Q: The target is the bacterial endoribonuclease YoeB: MNKIFSDVAWQHYLYWQSEDKKILKKVNELLRDIDRNGNEGLGKPEPLKNELSGYWSRRITDVHRLIYSIDNDNIYIASCRGHY

The starting nanobody is: EVQLVESGGGVVQPGGSLRLSCAASGFTLRIYPMYWYRQAAGIERELIAYIAPNGSTYYVDSVKGRFTISRDNSENTMYLQMNSLRAEDTGLYYCARIDILGLIRRGGPDYFTHWGQGTLVTVSS

Folding the sequences together gives this model.
Amino acid sequence: MNKIFSDVAWQHYLYWQSEDKKILKKVNELLRDIDRNGNEGLGKPEPLKNELSGYWSRRITDVHRLIYSIDNDNIYIASCRGHY
Amino acid sequence: EVQLVESGGGVVQPGGSLRLSCAASGFTLRIYPMYWYRQAAGIERELIAYIAPNGSTYYVDSVKGRFTISRDNSENTMYLQMNSLRAEDTGLYYCARIDILGLIRRGGPDYFTHWGQGTLVTVSS
């Protein structure tokens, strides 16, 4: 699936690329798992509500979450740094 | 560059209809919740409707049943169909995109709202 980053999510991804490659590897592992398994799988996927309906959260670490949404062709990435 | 351009405003009689458009550029509209606000003279902007990323919708009570928000992701455009218009609906109508971190963190210190220029709706007999 195509990966479509929000402006802030792209900045998070680049931050991990320069500052912590172990976290970047985990982000990439989760994105691969989403591509295979949708909204089930690694990182305890949980749906978001209200204005963010359609987004899900997966755990990157205890303090970081991947916030994403999928359709047939795309993974939309809203955030990959920080806990909410 | 993130831009939002509203169109479709005009003068209409009570009971009439208008369809507003919000053309988005510089970002993928599907990623963000999108909002319609309106502003009557001398009053702060008020939220009237939003559409979530999955397409689910919300309306304030004063417009529920009369207004329908929708979007076309292939055209990167959001719409507001306004039916059964009333004099109280007169105002400047804006579309808005809110920074996702501001929504996730509920008013986090660095969130930002992008506004269009607005389109004027006048309902007069």
């Amino acid at each position: 699936m195509n990966k479509i980053f929000s402006d802030v999510a792209w900045q998070h991804y680049l931050y991990w690329q320069s500052e912590d490659k172990k976290i970047l590897k985990k982000v990439n592992e989760l994105l691969r798992d989403i591509d295979r398994n949708g909204n089930e799988g690694l990182g305890k996927p949980e749906p978001l509500k209200n204005e963010l309906s359609g987004y899900w959260s997966r755990r990157i670490t205890d303090v970081h979450r991947l916030i994403y949404s999928i359709d047939n062709d795309n993974i939309y990435i809203a955030s990959c740094r920080g806990h909410y | 560059e993130v831009q939002l351009v509203e169109s479709g405003g005009g003068v209409v009689q009570p009971g009439g209809s208008l369809r507003l458009s919000c053309a988005a550029s510089g970002f993928t509209l599907r990623i963000y919740p999108m909002y319609w606000y309106r502003q009557a003279a001398g009053i702060e902007r008020e939220l009237i409707a939003y559409i979530a990323p999955n397409g689910s919708t919300y309306y304030v009570d004063s417009v529920k049943g009369r207004f329908t928000i929708s979007r076309d992701n292939s055209e990167n455009t959001m719409y507001l169909q306004m039916n059964s218009l009333r004099a109280e609906d007169t105002g400047l109508y804006y579309c808005a995109r809110i920074d996702i971190l501001g929504l996730i963190r509920r008013g986090g210190p660095d969130y930002f709202t992008h506004w269009g220029q607005g389109t004027l709706v006048t309902v007069s007999s």

All structures and outcomes here are predictions, so real binding may differ.

Numbering each chain sequentially, what do the binder swaps Leu103→Ile and Ile104→Val in CDR3 do?

A: Predicted binding is about the same, so the starting design remains the baseline. The pose shifts: residue 103 trades target Leu52 for Arg65 and Ile67, while residue 104 leaves target Leu52, Ile67 and Tyr84 for His83. New contacts elsewhere in CDR3 may offset the losses.

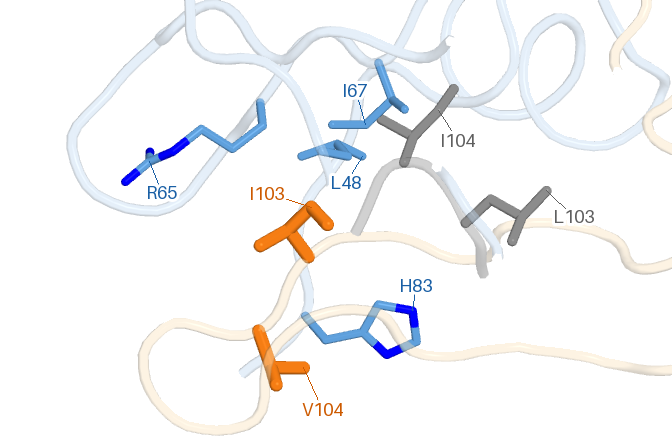
Leu103→Ile and Ile104→Val near target Arg65, Ile67 and His83, with old side chains gray, new ones orange and target residues blue. The close-ups each come from a single predicted structure, whose polar contacts are dashed; the discussion ignores those that don't recur across predictions.

Q: What about Ser56→Gly in CDR2?

A: It comes out level in the prediction and is not kept. Serine only grazes target Ser53 and glycine makes no lasting contact, so little seems to be at stake.

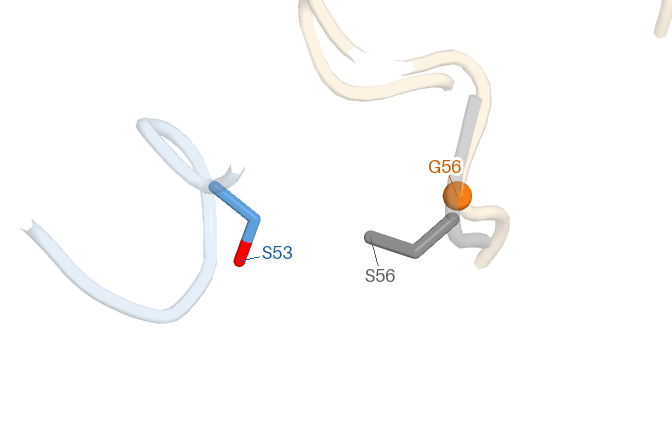
Ser56→Gly beside target Ser53.

Q: How does Tyr32→Asp in CDR1 fare?

A: It is predicted to impair binding. Tyrosine merely brushes target Ser6 and Asp7, yet with aspartate the binder cannot be placed reliably. Repulsion from target Asp7 or lost support for the binder's loop could be responsible.

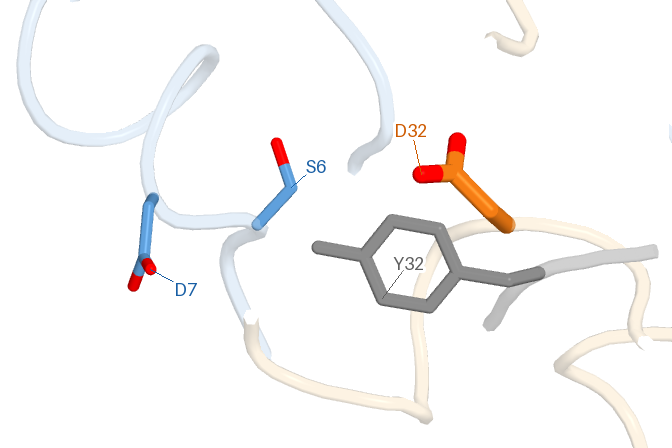
Tyr32→Asp near target Ser6 and Asp7.

Q: And Pro53→Gln in CDR2 with Arg105→Tyr in CDR3?

A: The pair brings a large predicted loss. Proline rests against target Leu52 and Tyr55, while arginine skims target Arg81, Gly82 and Tyr84. The new pose is uncertain, and neither swap can be blamed alone.

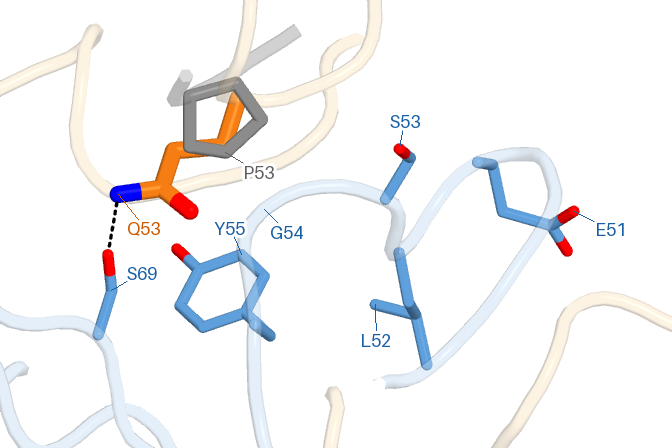
Pro53→Gln near target Leu52 and Tyr55.

Q: What happens with Leu101→His and Leu103→Val in CDR3?

A: This trial comes out behind in the prediction. In a shifted pose, residue 101 exchanges target Val8 for glancing contacts, residue 103 moves from target Leu52 to Arg65, and binder Ile104 loses target Tyr84. Poorer hydrophobic packing may explain the combined effect.

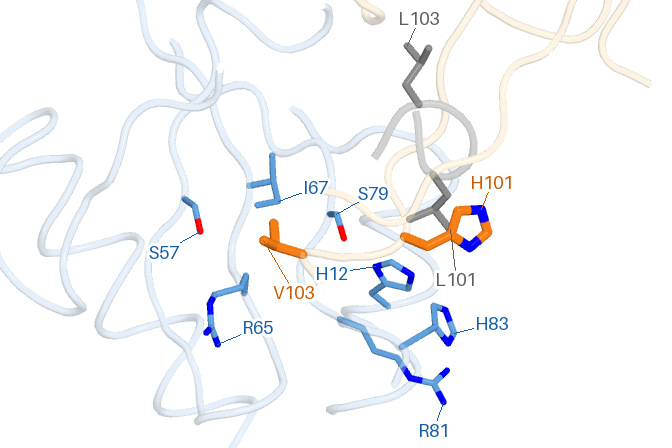
Leu101→His and Leu103→Val near target His12, Arg65, Ser79 and Arg81.

Q: What does Arg97→Lys in CDR3 do?

A: It leaves predicted binding essentially unchanged, and the baseline stays. Arginine hardly reaches target Asp7, and lysine keeps the positive charge without a steady partner, suggesting a peripheral position.

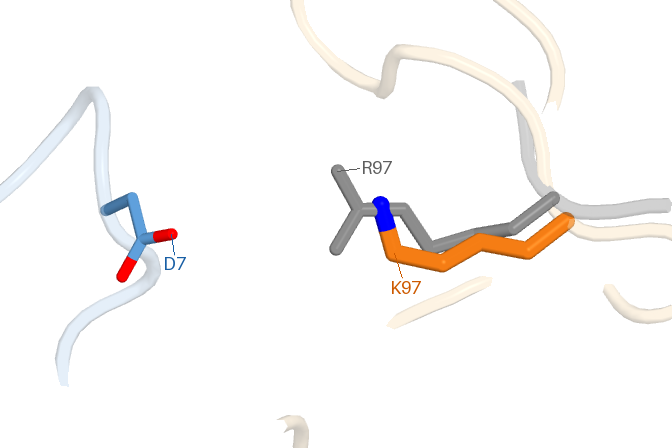
Arg97→Lys near target Asp7.

Q: How about Ile31→Phe in CDR1?

A: It is predicted to improve binding and becomes the baseline. Phenylalanine keeps isoleucine's contacts with target Ile4, Ser6 and Tyr76 and its backbone hydrogen bond to target Tyr55. It also reaches target Phe5, Ile77 and Ala78, so the broad ring probably covers this largely hydrophobic strand surface more fully.

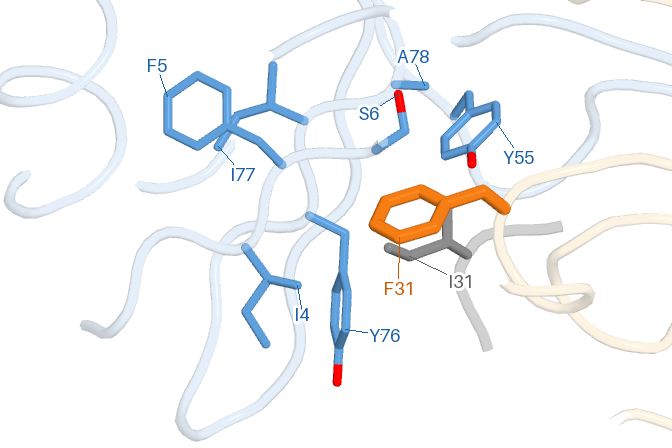
Ile31→Phe among target Ile4, Phe5, Tyr76, Ile77 and Ala78.

Q: And next door, Arg30→Pro?

A: That swap is predicted to destabilize the complex greatly. Arginine lies against target Tyr76, whereas proline yields no dependable pose. Proline removes the long side chain and restricts the backbone, and either could matter.

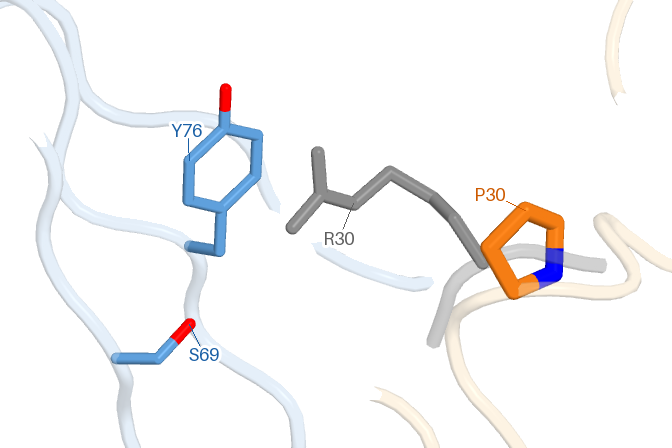
Arg30→Pro near target Ser69 and Tyr76.

Q: What comes of Asn54→Asp in CDR2 with Arg105→Gly in CDR3?

A: Together they are predicted to diminish binding. Aspartate retains asparagine's contacts with target Ser53 and Gly54 and adds hydrogen bonds to both, while glycine loses most of arginine's contact with target His83. That loss, a floppier loop or the cost of burying a charge might outweigh the new bonds.

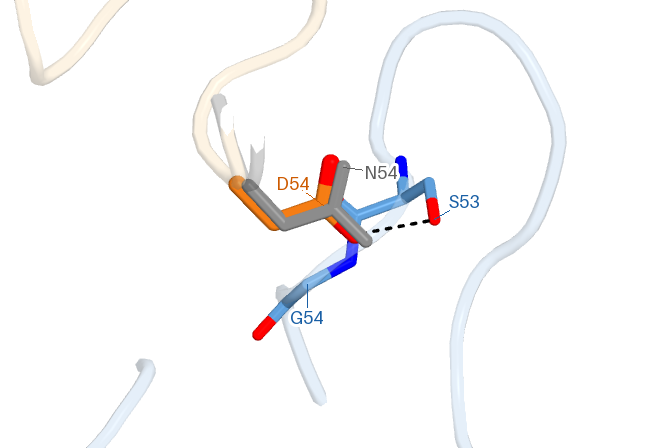
Asn54→Asp beside target Ser53 and Gly54.

Q: How does Tyr50→His in CDR2 compare?

A: It falls behind the baseline in the prediction. Like tyrosine, histidine meets target Glu51, and it adds a hydrogen bond to the backbone of target Ser53 as the pose shifts. Further contacts appear elsewhere, so the contacts do not explain the loss.

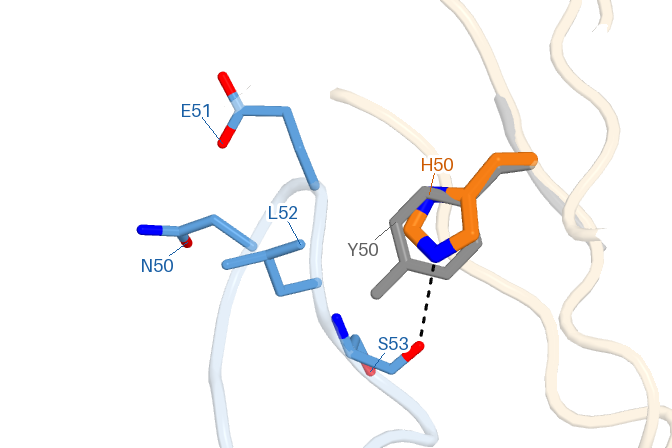
Tyr50→His near target Glu51 and Ser53.

Q: What about Pro53→Val in CDR2?

A: This is a predicted gain, and it joins the baseline. Valine gives up proline's contact with target Leu52, keeps target Tyr55 and forms a backbone-to-backbone hydrogen bond with target Glu51. Binder Arg30 also regains a hydrogen bond to target Ser69. The backbone NH that proline lacks may help, though glutamine offers one too and fares poorly in its paired trial.

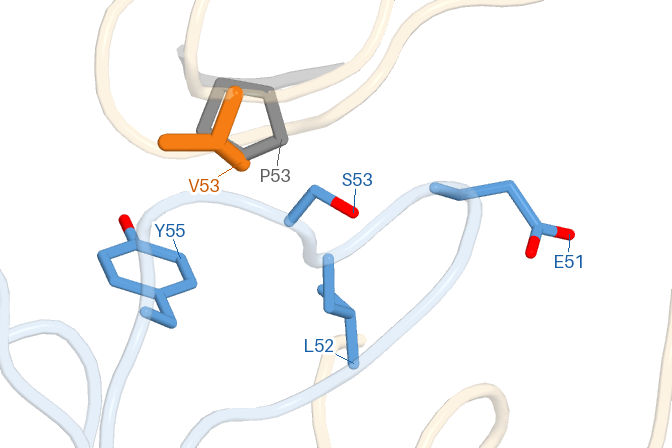
Pro53→Val near target Glu51, Leu52 and Tyr55.

Q: What does Phe31→Leu do in CDR1?

A: It comes out far behind in the prediction. Leucine holds on to target Ser6, Tyr55 and Tyr76 but loses Ile4, Phe5, Ile77 and Ala78. Taken with isoleucine, this suggests that the patch favors the ring's size and shape over hydrophobicity alone.

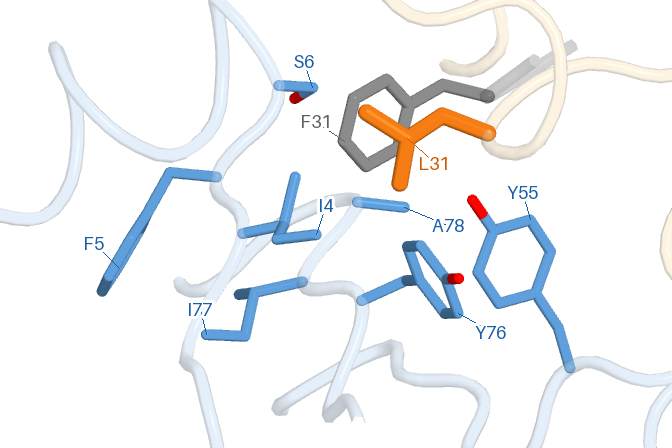
Phe31→Leu among target Ile4, Phe5, Ser6 and Tyr76.

Q: And Arg30→Ser in the same loop?

A: It is predicted to impair binding severely. In this baseline, arginine hydrogen-bonds to target Ser69, forms a salt bridge with target Asp71 and leans on target Tyr76. Serine sustains none of this, and binder Phe31 loses part of its patch. With proline also losing, arginine's reach and charge appear to anchor the loop.

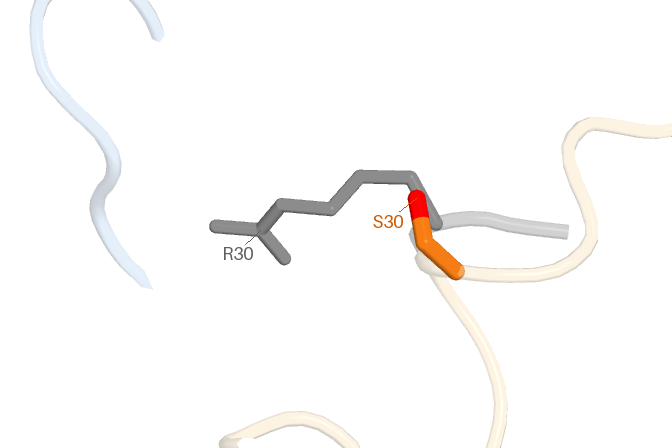
Arg30→Ser, with no target residue close enough to be drawn.

Q: How does Leu103→Phe in CDR3 turn out?

A: The result is a predicted loss. Phenylalanine keeps leucine's contact with target Leu52 and adds target Glu51, but binder Arg105 parts from target Tyr84. The bulkier ring may disturb how the loop sits.

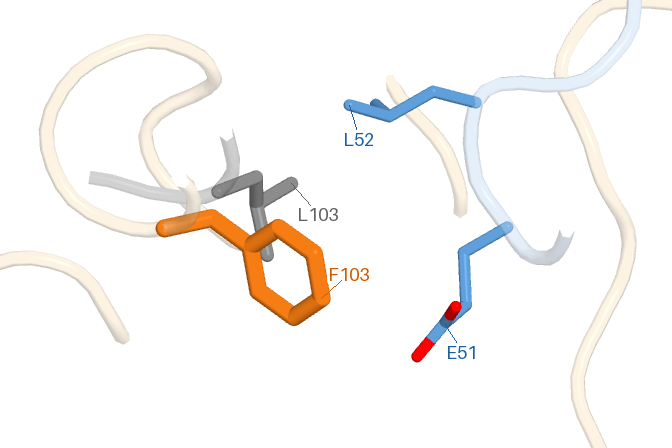
Leu103→Phe beside target Glu51 and Leu52.

Q: What about Leu29→Phe in CDR1 with Ile104→Leu in CDR3?

A: They are predicted to boost binding greatly, and both enter the baseline. Residue 104 keeps target Ile67 and adds Tyr84, while residue 29 has no lasting target contact before or after. Elsewhere, binder Ala52, Val53 and Leu101 pick up target Ser53, Gly54 and Val8, respectively. Binder Pro33 loses target Leu52, and binder Asn54 its backbone bond to target Ser53. Leucine's branching may fit better, and phenylalanine may reshape CDR1 from within, but their effects cannot be separated.

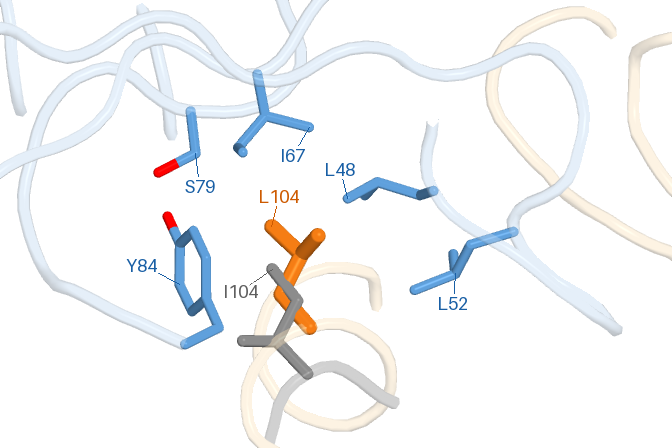
Ile104→Leu near target Ile67 and Tyr84.

Q: And Leu101→Trp in CDR3?

A: It is predicted to destabilize the complex sharply. Leucine sits against target Val8, whereas tryptophan reaches target Leu52, Tyr55, Ile67, Ala78 and Ser79. It seems to crowd its neighbors: binder Tyr35 loses its hydrogen bond to target Glu51, and binder Leu104 and Arg105 lose target Ile67 and Tyr84, respectively.

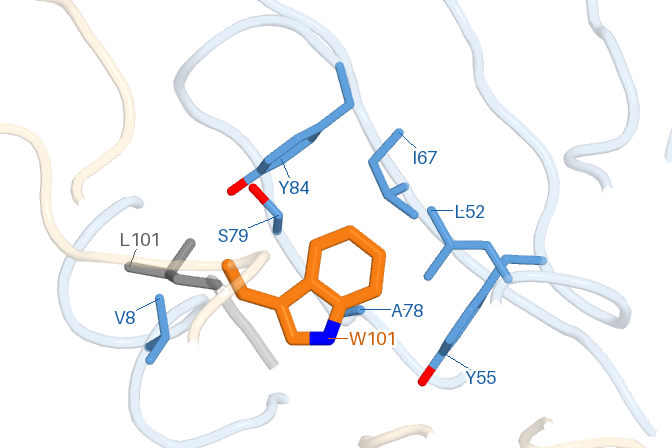
Leu101→Trp among target Val8, Leu52, Tyr55 and Ile67.

Q: Which design is best overall?

A: The one carrying Leu29→Phe, Ile31→Phe, Pro53→Val and Ile104→Leu comes out far ahead of the start in the prediction, with a confidently modelled interface.

Its sequence is: EVQLVESGGGVVQPGGSLRLSCAASGFTFRFYPMYWYRQAAGIERELIAYIAVNGSTYYVDSVKGRFTISRDNSENTMYLQMNSLRAEDTGLYYCARIDILGLLRRGGPDYFTHWGQGTLVTVSS

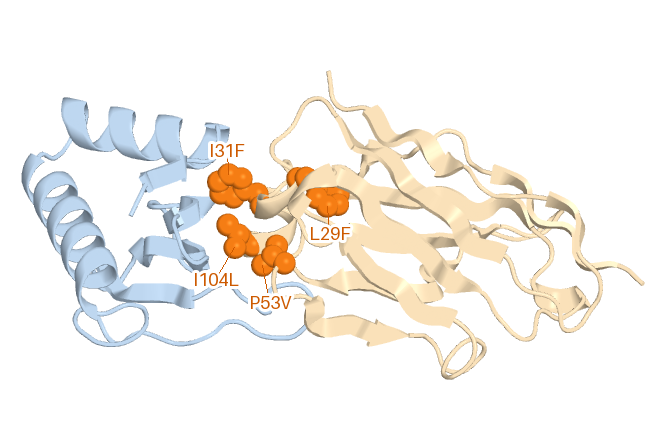
The final complex, with the target pale blue, the binder pale orange and side chains that differ from the start as orange spheres.

Q: What does this target want from a binder?

A: In CDR1, the predictions favor an aromatic Phe31 over the target strands bearing Ile4 and Tyr76, beside a long, positive Arg30 reaching target Ser69. Around the target's Glu51 loop, they favor a compact Val53, with binder Tyr35 and Tyr50 supplying hydrogen bonds. In CDR3, they favor medium-sized hydrophobic side chains: Leu101 on target Val8, Leu103 on target Leu52, and Leu104, introduced alongside binder Phe29, on target Ile67 and Tyr84.

On the binder, the predictions disfavor serine or proline at 30, smaller aliphatic residues at 31, aspartate at 32, histidine at 50 and bulky rings at 101 or 103. Extra contacts alone do not ensure a predicted gain, especially when they displace existing ones.